# An antibody Fv against a phage head-tail joining protein

The target was a phage head-tail joining protein from Oscillospiraceae.

Target sequence: MSIMSNMQRVSLLRNVPIRSPTTGAVEQHLQSVGSIDMAIYQDDTLRISQTVQGDVTSHIGISAETAAKTDDVIVCADNRQYKVCTMPVGGRYKMVRLKELTGSDG

Starting antibody, with heavy (H:) and light (L:) chains each numbered sequentially: VH: EVQLVESGGGLVQPGGSLRLSCAASGFSISSSLIHWVRQAPGKGLEWVGWILPGIDETDYADSVKGRFTISADTSKNTAYLQMNSLRAEDTAVYYCARGFSAFAYWGQGTLVTVSS VL: DIQMTQSPSSLSASVGDRVTITCRASQDVSSYLAWYQQKPGKAPKLLIYSASSLQSGVPSRFSGSGSGTDFTLTISSLQPEDFATYYCQQSYSYRYTFGQGTKVEIK

Predicted starting complex, target first:
């Protein structure tokens, strides 16, 4: 499979402070802050069956765009989700390390 | 079973050219970061460069940039290292390796000797 | 590029000794550091990835620690088969640089 076959438009969600209209309290809410094109690859160091309990990143995101930030959530069209673990690094194509989110984090 | 096999090493004169091959099996190189790493006799490991075959993106160590070119043929599941303008200090065992975070898979290496 | 400096360059130790090798990065590499073992005539073998994660098939006497710029590989009880050269490598920048190596000799 080529990287271009994995290139897809993904949504970026970020925790932003929002004042609750009902309580007046400032709450952190995941909000869409945009979309970027990203190819997502499994990190070949890890076994496919590795669980979500590890702190080791499971995937690499590759994009020419730099909008992703640490702690953003990447949402794919198929609803797979990834936490961004590093700021983008690299030349023309930037790489970010990702941890796949399963079940409890949405 | 993941395997990487280098070939194409040999004796070459300074200023000459040589092409190395890295044949992969057990995985697709189009979904991987493929590296060349060299080791001069009695010396440490030196990263030479990588290719990301799906977007034909490469990067190179400064010591070889402009002289070496990494390419891939995904239909043959093979990466290549084209070495031009060879110098005596390019004498080394050349390995190919796979990995984003660390290199868990290495080939056996192929020896390149640049000598008059 | 990020420079990786290992200490010591070589050491000699007895079977059963605790051996510590250090690696210092010229800038913060987070936890994106690997350790390799290489025996003469062989390709390097991955021991530790992500600073502290033990690669499958590697004996538990090997461990890694550290983050940021300072990292340590420890062999808790040196064995005769641990005669080798050890390399650290950062993967943070995707311009993959190795330390200069540490040669471990068994007395």
């Amino acid at each position: 499979m080529s990287i271009m076959s994995n290139m897809q438009r993904v949504s970026l969600l970020r925790n932003v402070p929002i004042r609750s209209p009902t309580t007046g309290a400032v709450e952190q809410h995941l909000q869409s802050v945009g979309s970027i094109d990203m190819a997502i690859y499994q990190d070949d160091t890890l076994r496919i069956s590795q669980t979500v309990q590890g702190d080791v990143t499971s995937h690499i995101g590759i994009s020419a765009e730099t909008a992703a930030k640490t702690d953003d959530v990447i949402v794919c069209a198929d609803n797979r989700q990834y936490k961004v673990c590093t700021m983008p690094v690299g030349g023309r194509y930037k790489m970010v390390r990702l941890k796949e989110l399963t079940g409890s984090d949405g | 079973e993941v395997q990487l096999v280098e070939s194409g090493g040999g004796l070459v004169q300074p200023g000459g050219s040589l092409r190395l091959s890295c044949a992969a099996s057990g995985f697709s190189i189009s979904s991987s970061l493929i590296h060349w790493v060299r080791q001069a006799p009695g010396k440490g490991l030196e990263w030479v460069g990588w290719i990301l075959p799906g977007i034909d993106e490469t990067d190179y160590a400064d010591s070889v940039k402009g002289r070496f070119t990494i390419s891939a043929d995904t239909s043959k599941n093979t990466a290549y290292l084209q070495m031009n303008s060879l110098r005596a200090e390019d004498t080394a065992v050349y390995y190919c390796a796979r990995g984003f975070s660390a290199f868990a898979y290495w080939g056996q290496g192929t020896l390149v000797t640049v000598s008059s | 590029d990020i420079q990786m400096t290992q200490s010591p360059s070589s050491l000699s130790a007895s079977v059963g000794d605790r051996v510590t090798i250090t690696c210092r990065a010229s800038q913060d590499v987070s936890s994106y550091l690997a350790w390799y073992q290489q025996k003469p005539g062989k390709a390097p073998k991955l021991l530790i990835y992500s600073a502290s994660s033990l690669q499958s098939g590697v004996p538990s006497r090997f461990s890694g620690s550290g983050s940021g710029t300072d990292f340590t590989l420890t062999i808790s009880s040196l064995q005769p088969e641990d005669f080798a050269t050890y390399y650290c490598q950062q993967s943070y920048s995707y311009r993959y640089t190795f330390g200069q190596g540490t040669k471990v000799e068994i007395k």

Every structure and binding effect described here was computed by a model, and none is an experimental finding.

## CDR-L3 and the heavy-chain loops

Round 1 combined H:S30P with L:S91V. H:S30, in CDR-H1, had only grazed Y41 of the target (target residues carry no prefix), and L:S91, in CDR-L3, had hydrogen-bonded to R97 through its backbone. The pair was predicted to be neutral, so the starting design stayed. The proline brushed M1, S2 and I3, while the valine kept the backbone bond, which plausibly did not require serine.

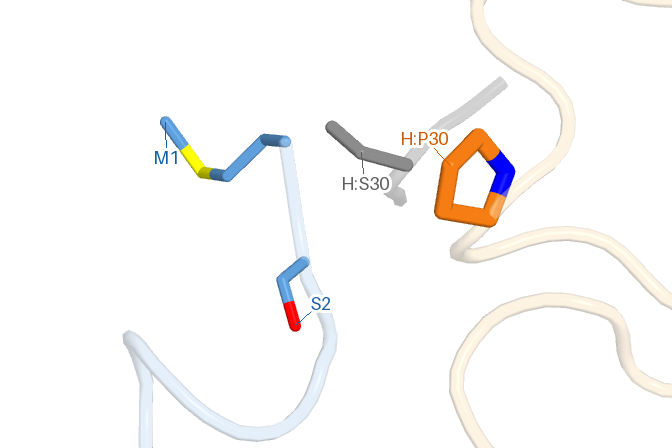
H:S30P near target M1 and S2, with the old side chain gray, the new one orange and target residues blue. Only one of the repeated predictions is pictured each time, with dashes for its possible hydrogen bonds; the discussion ignores those that don't recur across predictions.

Round 2 tried H:S30T, L:S93L and L:Y94F. The serines had lain lightly against Y41 and V89 respectively, and L:Y94 had rested on V89, M95 and R97, also hydrogen-bonding to R97. This design ranked higher and became the best design so far. H:T30 still only grazed Y41, but L:L93 met M87 and V89, and L:F94 traded the hydrogen bond for contact with I60. The added nonpolar contact may have helped, even as H:E57 lost its salt bridge to R92.

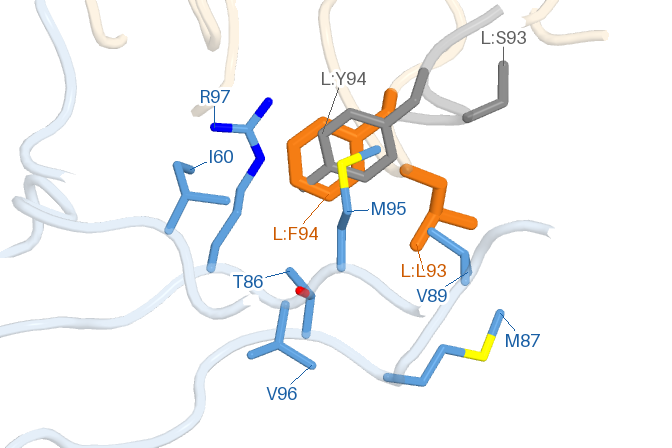
L:Y94F and L:S93L beside target I60, M87, V89, M95 and R97.

Round 3 brought H:A102L and L:L93D. H:A102, in CDR-H3, had made little contact with T45, whereas L:L93 had covered M87 and V89. By the model, the result was more likely to bind, and both mutations were carried forward. H:L102 settled against D44 and I48 on a target helix, with a backbone hydrogen bond to D44. L:D93 merely skimmed V89, and the H:E57 salt bridge returned. Perhaps leucine filled space that alanine had left empty, while the hydrophobic contact at L:93 was dispensable.

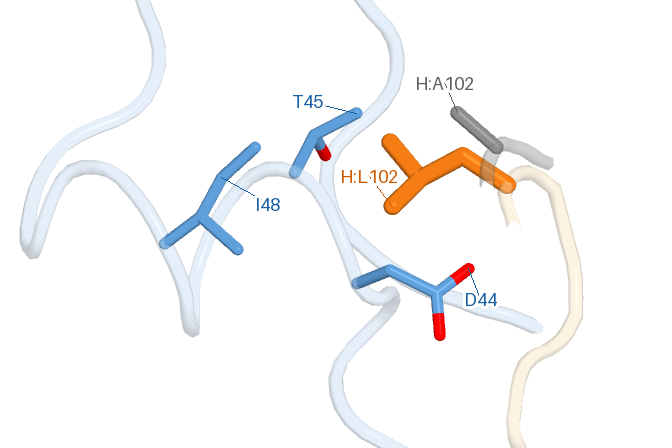
H:A102L beside target D44, T45 and I48.

Round 4 introduced H:E57Y along with two reversions, H:T30S and L:F94Y. H:E57, in CDR-H2, had paired with R92 and leaned on Y93; H:T30 had grazed Y41; and L:F94 had contacted I60, V89, M95 and R97. The trio was predicted to be beneficial and gave the new best design so far. H:Y57 lay against R92 and Y93 and hydrogen-bonded to the backbone of G91 and Y93. L:Y94 gave up I60, and H:S30 stayed peripheral. A ring with a hydroxyl may have suited this target loop better than a charge did, though its effect was not isolated.

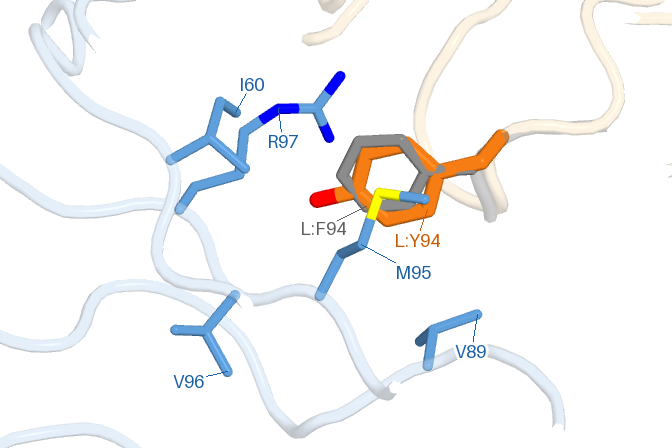
L:F94Y beside target I60, V89, M95 and R97.

## CDR-H2, CDR-H3 and the target strands

Round 5 enlarged two CDR-H2 residues through H:L52Y and H:I55F. H:L52 had rested on Y41, and H:I55 on I3 and Y93. The variant ranked far lower and was set aside. H:Y52 added a hydrogen bond to Y41 and contact with I62, and H:F55 kept the same partners. However, H:F100 lost Y41, the H:R98 salt bridge to D44 broke, and H:S31 lost its hydrogen bond to R47. The larger rings may have crowded neighbouring loops out of position.

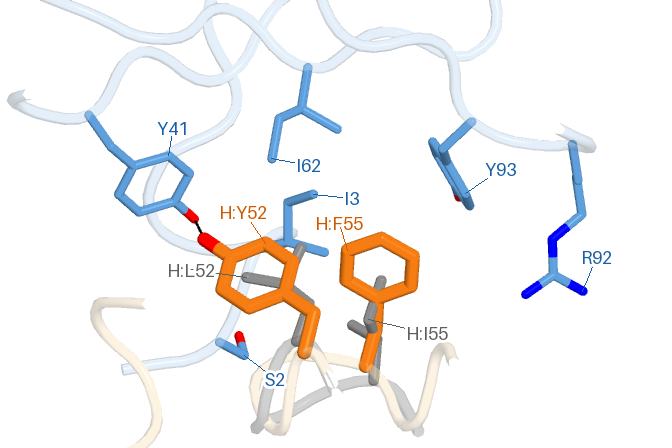
H:I55F and H:L52Y near target I3, Y41, I62 and Y93.

In round 6, CDR-H3 received H:R98N and H:S101Y. H:R98 had formed the salt bridge with D44, despite sitting near the like charge of R47, and H:S101 had hydrogen-bonded to D43 and R97. The model judged this design much less likely to bind, and it was dropped. The antibody shifted on the target, with H:N98 just reaching T45 and H:Y101 lying against I60 and R97. Nonpolar contact apparently could not replace those polar links.

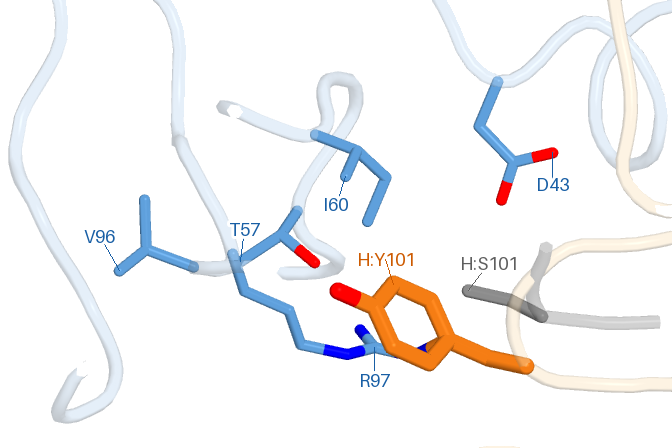
H:S101Y among target D43, T57, I60 and R97.

Round 7 made H:F27L, H:G54T and L:Y94D. H:F27 and H:G54 had only brushed R47 and S2 respectively, while L:Y94 had spanned V89, M95 and R97. The predicted effect was strongly deleterious, and the mutations were not kept. H:L27 had no lasting contact, H:T54 hydrogen-bonded to Y41, and L:D94 retained only M95. Aspartate formed no salt bridge with R97 and was probably a poor substitute for a ring on this largely nonpolar patch.

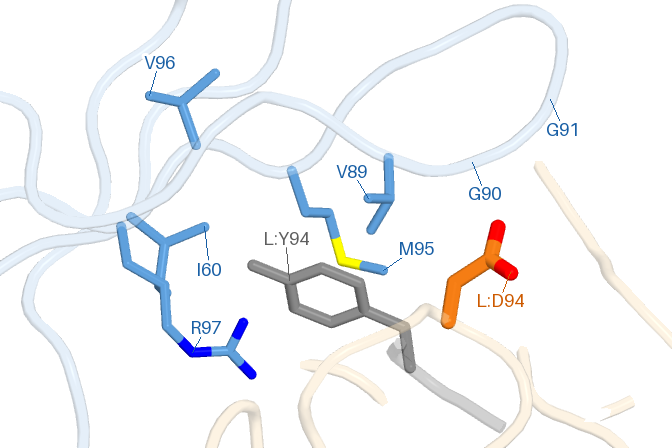
L:Y94D beside target V89, M95 and R97.

Round 8 paired H:S101Y with H:L102R. The serine had bonded to D43 and R97, and the leucine had nestled against D44, T45 and I48. This pair ranked far below the best design so far. H:Y101 found hydrogen bonds to T57 and the backbone of target H59, and H:R102 made a salt bridge with D43. Yet the binding pose moved, as in round 6, and the I48 contact at H:102 disappeared. The shared tyrosine may have been too large for the serine's place.

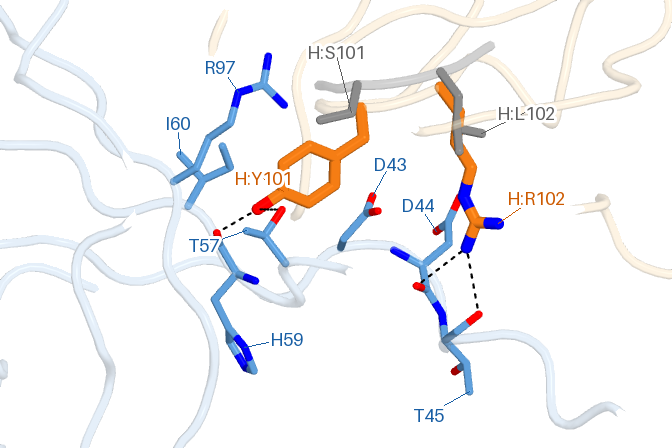
H:S101Y and H:L102R near target D43, T45, T57, H59, I60 and R97.

Round 9 tested H:W50L, H:S101K and L:Y49N. H:W50 had covered M95, H:S101 had linked D43 and R97, and the framework residue L:Y49 had lain against T45 and I48. Binding became far less likely, by the model, and the variant was discarded. The antibody could not be placed reliably, so there were no new contacts to interpret. Removing two aromatic surfaces and putting a long cation near R97 could each have contributed.

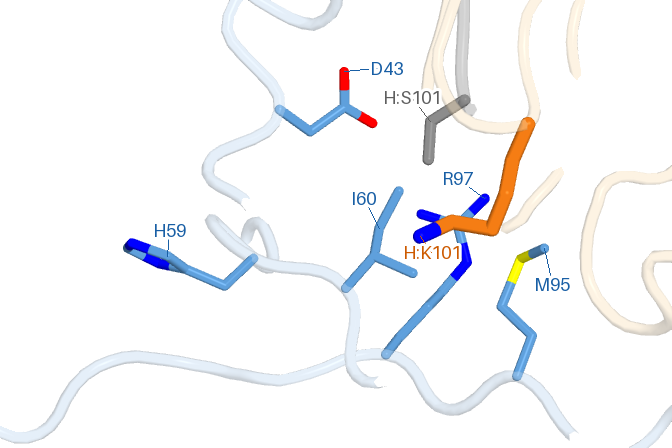
H:S101K with target D43, I60, M95 and R97.

Round 10 combined H:S32Y, H:Y57N and H:F100Y. H:S32 had grazed D44, and H:Y57 had held the G91 to Y93 loop. H:F100 had sat among Y41, D43, I60, I62 and M95, its backbone bonding to D44 and R97. The set was predicted to be highly deleterious and was left behind. In a shifted pose, H:Y32 brushed R47, H:N57 still bonded to the loop backbone, and H:Y100 lost Y41, I62 and the bond to R97. The phenylalanine's mostly hydrophobic site may have had little tolerance for a polar group.

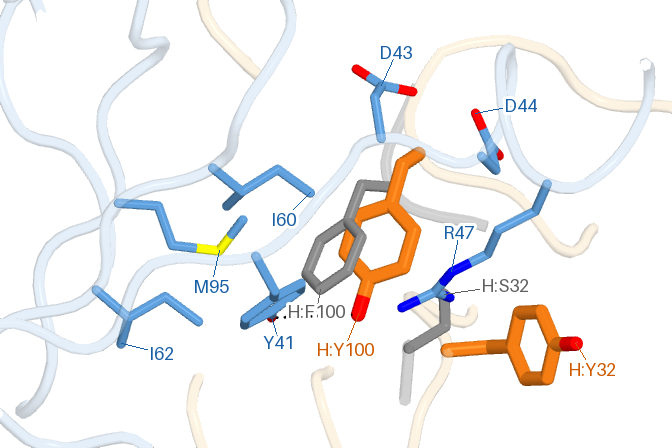
H:F100Y and H:S32Y near target Y41, D44, R47, I60, I62 and M95.

## The rim and the loops around R97

Round 11 tried H:S30T, H:S31R and L:Y32H. H:S30 had skimmed Y41, H:S31 had hydrogen-bonded to R47, and L:Y32, in CDR-L1, had contacted T57, T86 and R97. The design ranked lower and was not retained. H:T30 changed little, H:R31 only brushed Y41 and Q42, and L:H32 kept just R97. Arginine was probably a poor neighbour for R47, and the smaller histidine ring covered less of the target.

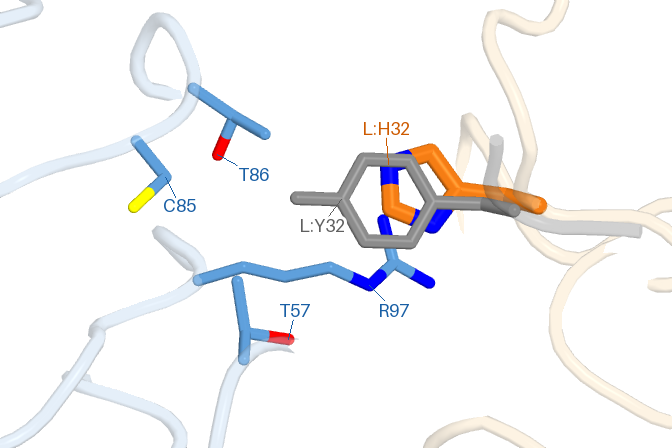
L:Y32H beside target T57, T86 and R97.

Round 12 placed aspartates through H:G99D, L:Y32D and L:S50D. H:G99 had lain at the edge of D44, L:Y32 against T57, T86 and R97, and L:S50, in CDR-L2, against V56. This variant was far less likely to bind, by the model, and went no further. No dependable binding pose emerged. Repulsion from D44, loss of the tyrosine ring and charge beside V56 were all possible causes.

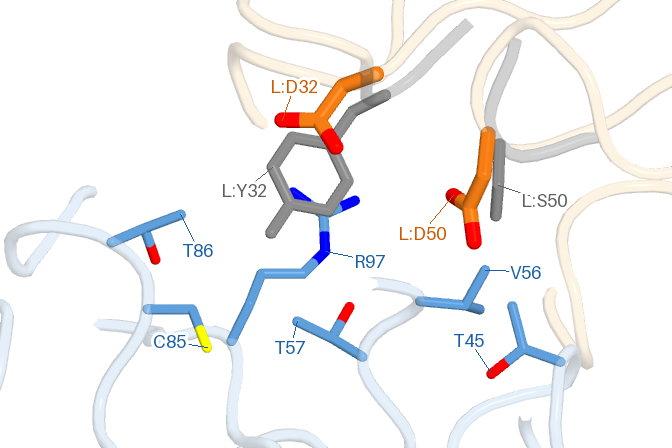
L:Y32D and L:S50D, laid onto the earlier design's pose, near target V56, T57, T86 and R97.

Round 13 brought H:G54Y, H:Y57P and L:S91T. H:G54 had grazed S2, H:Y57 had bonded to the backbone of G91 and Y93, and L:S91 had by now engaged R97 through both backbone and side chain. The mutations were predicted to be deleterious together and were dropped. H:Y54 gained contact with I3, M4 and S5, but H:P57 only rested on Y93, and L:T91 kept just the backbone bond. The gain at the target's N-terminus seemingly did not offset these losses and a broken H:R98 salt bridge.

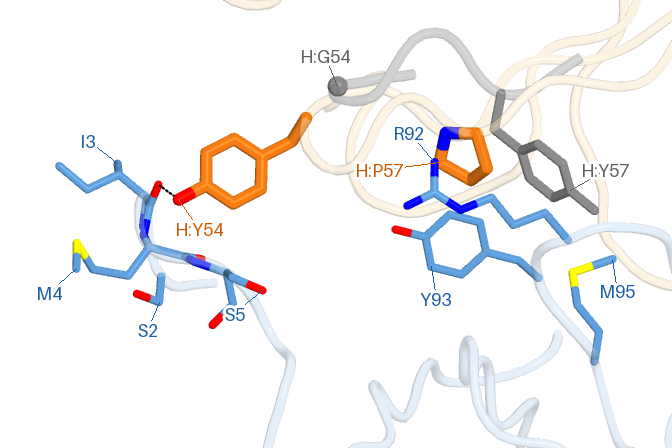
H:Y57P and H:G54Y near target I3, M4, S5, R92 and Y93.

Round 14 made H:S30G and H:G54N, where the old residues had made only glancing contact with Y41 and S2 respectively. The ranking was about the same, so the best design so far stood. H:G30 still skimmed Y41, and H:N54 brushed I3, S5 and Y41. Both positions probably lay too far out for these modest changes to matter.

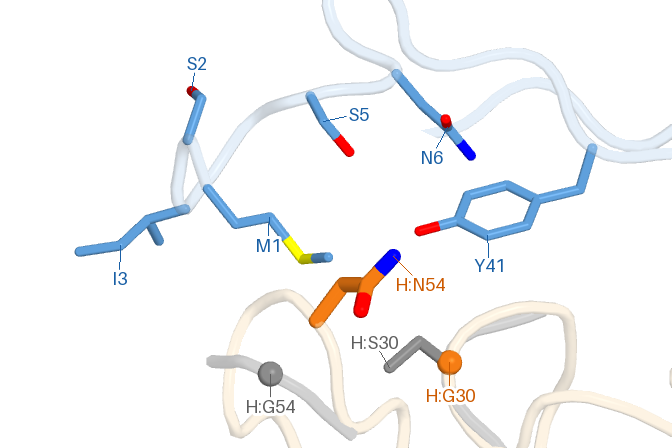
H:G54N and H:S30G near target S2, I3, S5 and Y41.

## CDR-H3 and CDR-L3 revisited

Round 15 joined H:F100H to L:S50R. H:F100 had filled the site lined by Y41, D43, I60, I62 and M95, and L:S50 had touched V56. The pair ranked much lower and was not kept. L:R50 still met V56, but H:H100 retained only I60 and the backbone bond to R97. As in round 10, a more polar ring appeared to fit this site poorly.

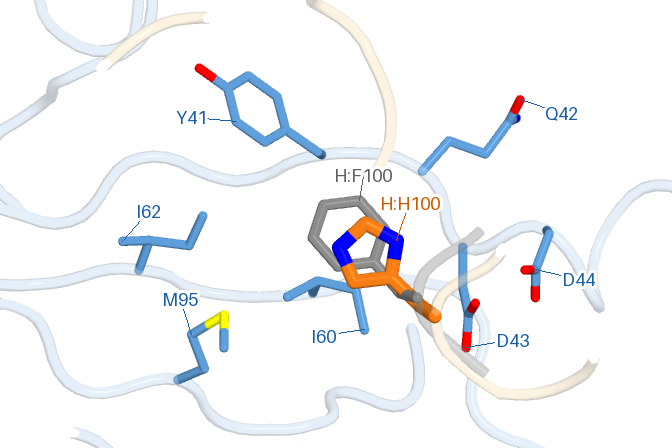
H:F100H among target Y41, D43, I60, I62 and M95.

Round 16 tested H:R98W and H:G99P. The arginine had paired with D44, which the glycine had only grazed. The model found binding far less likely, and the variant was dropped. H:W98 lay against D44 and I48, and H:P99 against D44 and T45, while H:F100 lost Y41 and its backbone bond to D44. The missing charge pair, a loop constrained by proline, or both may have been responsible.

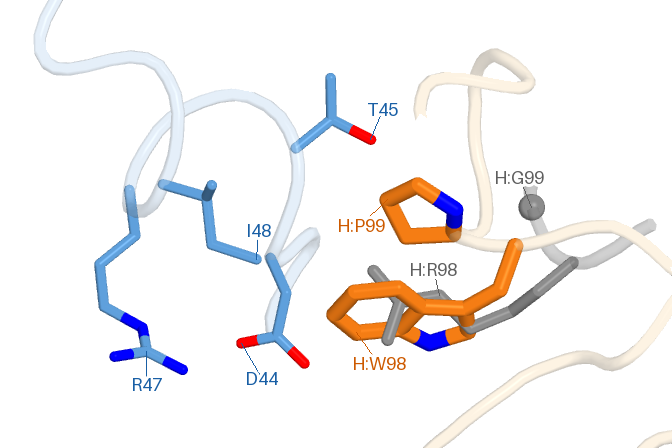
H:R98W and H:G99P beside target D44, T45, R47 and I48.

Round 17 introduced L:S91E and L:Y94W. L:S91 had hydrogen-bonded to R97, and L:Y94 had covered V89, M95 and R97. The predicted effect was deleterious, and neither was carried forward. L:E91 kept the backbone bond but made no salt bridge. L:W94 reached further, to I60 and V96, and bonded to the backbone of M95, yet CDR-H3 lost backbone bonds to D43 and D44. The larger side chains may have disturbed that neighbouring loop.

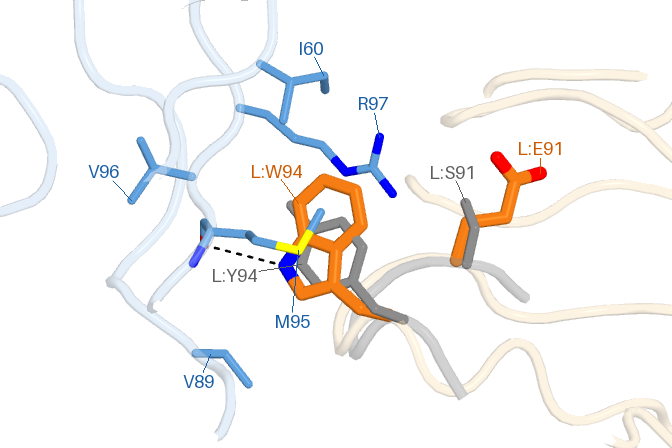
L:Y94W and L:S91E beside target I60, V89, M95, V96 and R97.

Round 18 combined H:Y57F, L:S91Y and L:Y94W. The old residues had contacted the G91 to Y93 loop, R97, and the patch of V89, M95 and R97, respectively. This design ranked lower than the best design so far. H:F57, lacking a hydroxyl, lost the bonds to the loop backbone. L:Y91 leaned on R97 without a side-chain hydrogen bond, L:W94 spread as before, and the H:R98 salt bridge broke. Extra aromatic surface apparently did not compensate for the lost polar contacts.

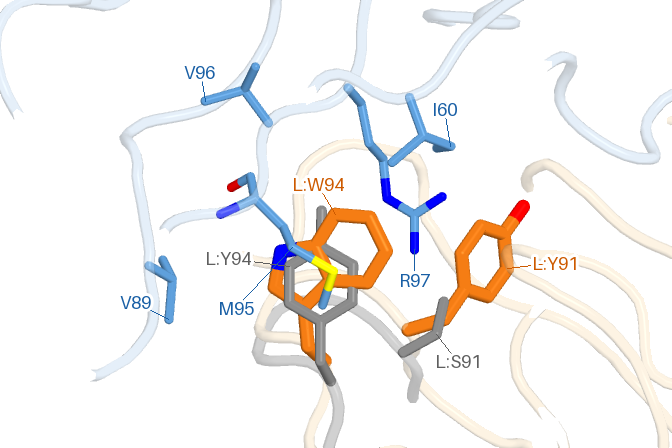
L:Y94W and L:S91Y beside target I60, V89, M95, V96 and R97.

## What the target wants from a binder

The overall best was the design from round 4, which differed from the start by H:E57Y, H:A102L and L:S93D. It ranked far higher than the starting antibody, and its interface was predicted with confidence.

Final sequence: VH: EVQLVESGGGLVQPGGSLRLSCAASGFSISSSLIHWVRQAPGKGLEWVGWILPGIDYTDYADSVKGRFTISADTSKNTAYLQMNSLRAEDTAVYYCARGFSLFAYWGQGTLVTVSS VL: DIQMTQSPSSLSASVGDRVTITCRASQDVSSYLAWYQQKPGKAPKLLIYSASSLQSGVPSRFSGSGSGTDFTLTISSLQPEDFATYYCQQSYDYRYTFGQGTKVEIK

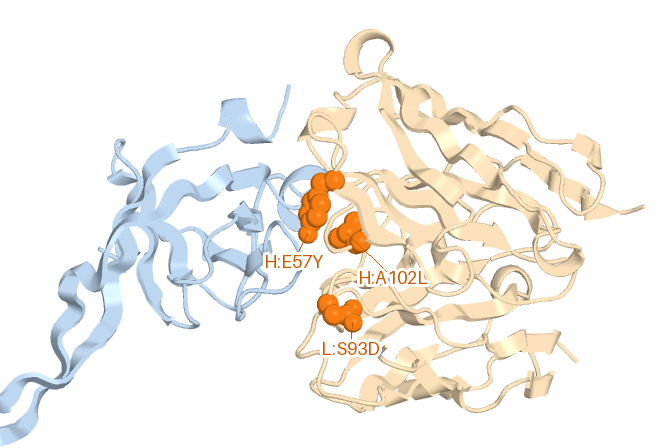
The final complex, with the target pale blue, the binder pale orange and the side chains that differ from the start as orange spheres.

Because mutations always came in groups, the preferences at single positions remained inferences. At the centre, the predictions favored phenylalanine at H:100 against Y41, I60, I62 and M95, a small serine at H:101 bonding to D43 and R97, and arginine at H:98 paired with D44. Leucine at H:102 suited the helix around I48.

Around that centre, they favored tyrosine at H:57 for both its ring and its bonds to the G91 to Y93 loop, and tyrosine or phenylalanine at L:94 over V89, M95 and R97. The best design also kept aromatics at H:50, L:32 and L:49, aliphatic residues at H:52 and H:55, and hydrogen-bonding serines at H:31 and L:91. H:30 tolerated several small residues.

The predictions argued against bulk at H:101, more polar rings at H:100, and aspartate in place of the light-chain tyrosines. They also disfavored larger side chains whose new contacts came at the expense of the CDR-H3 links to D43, D44 and R97.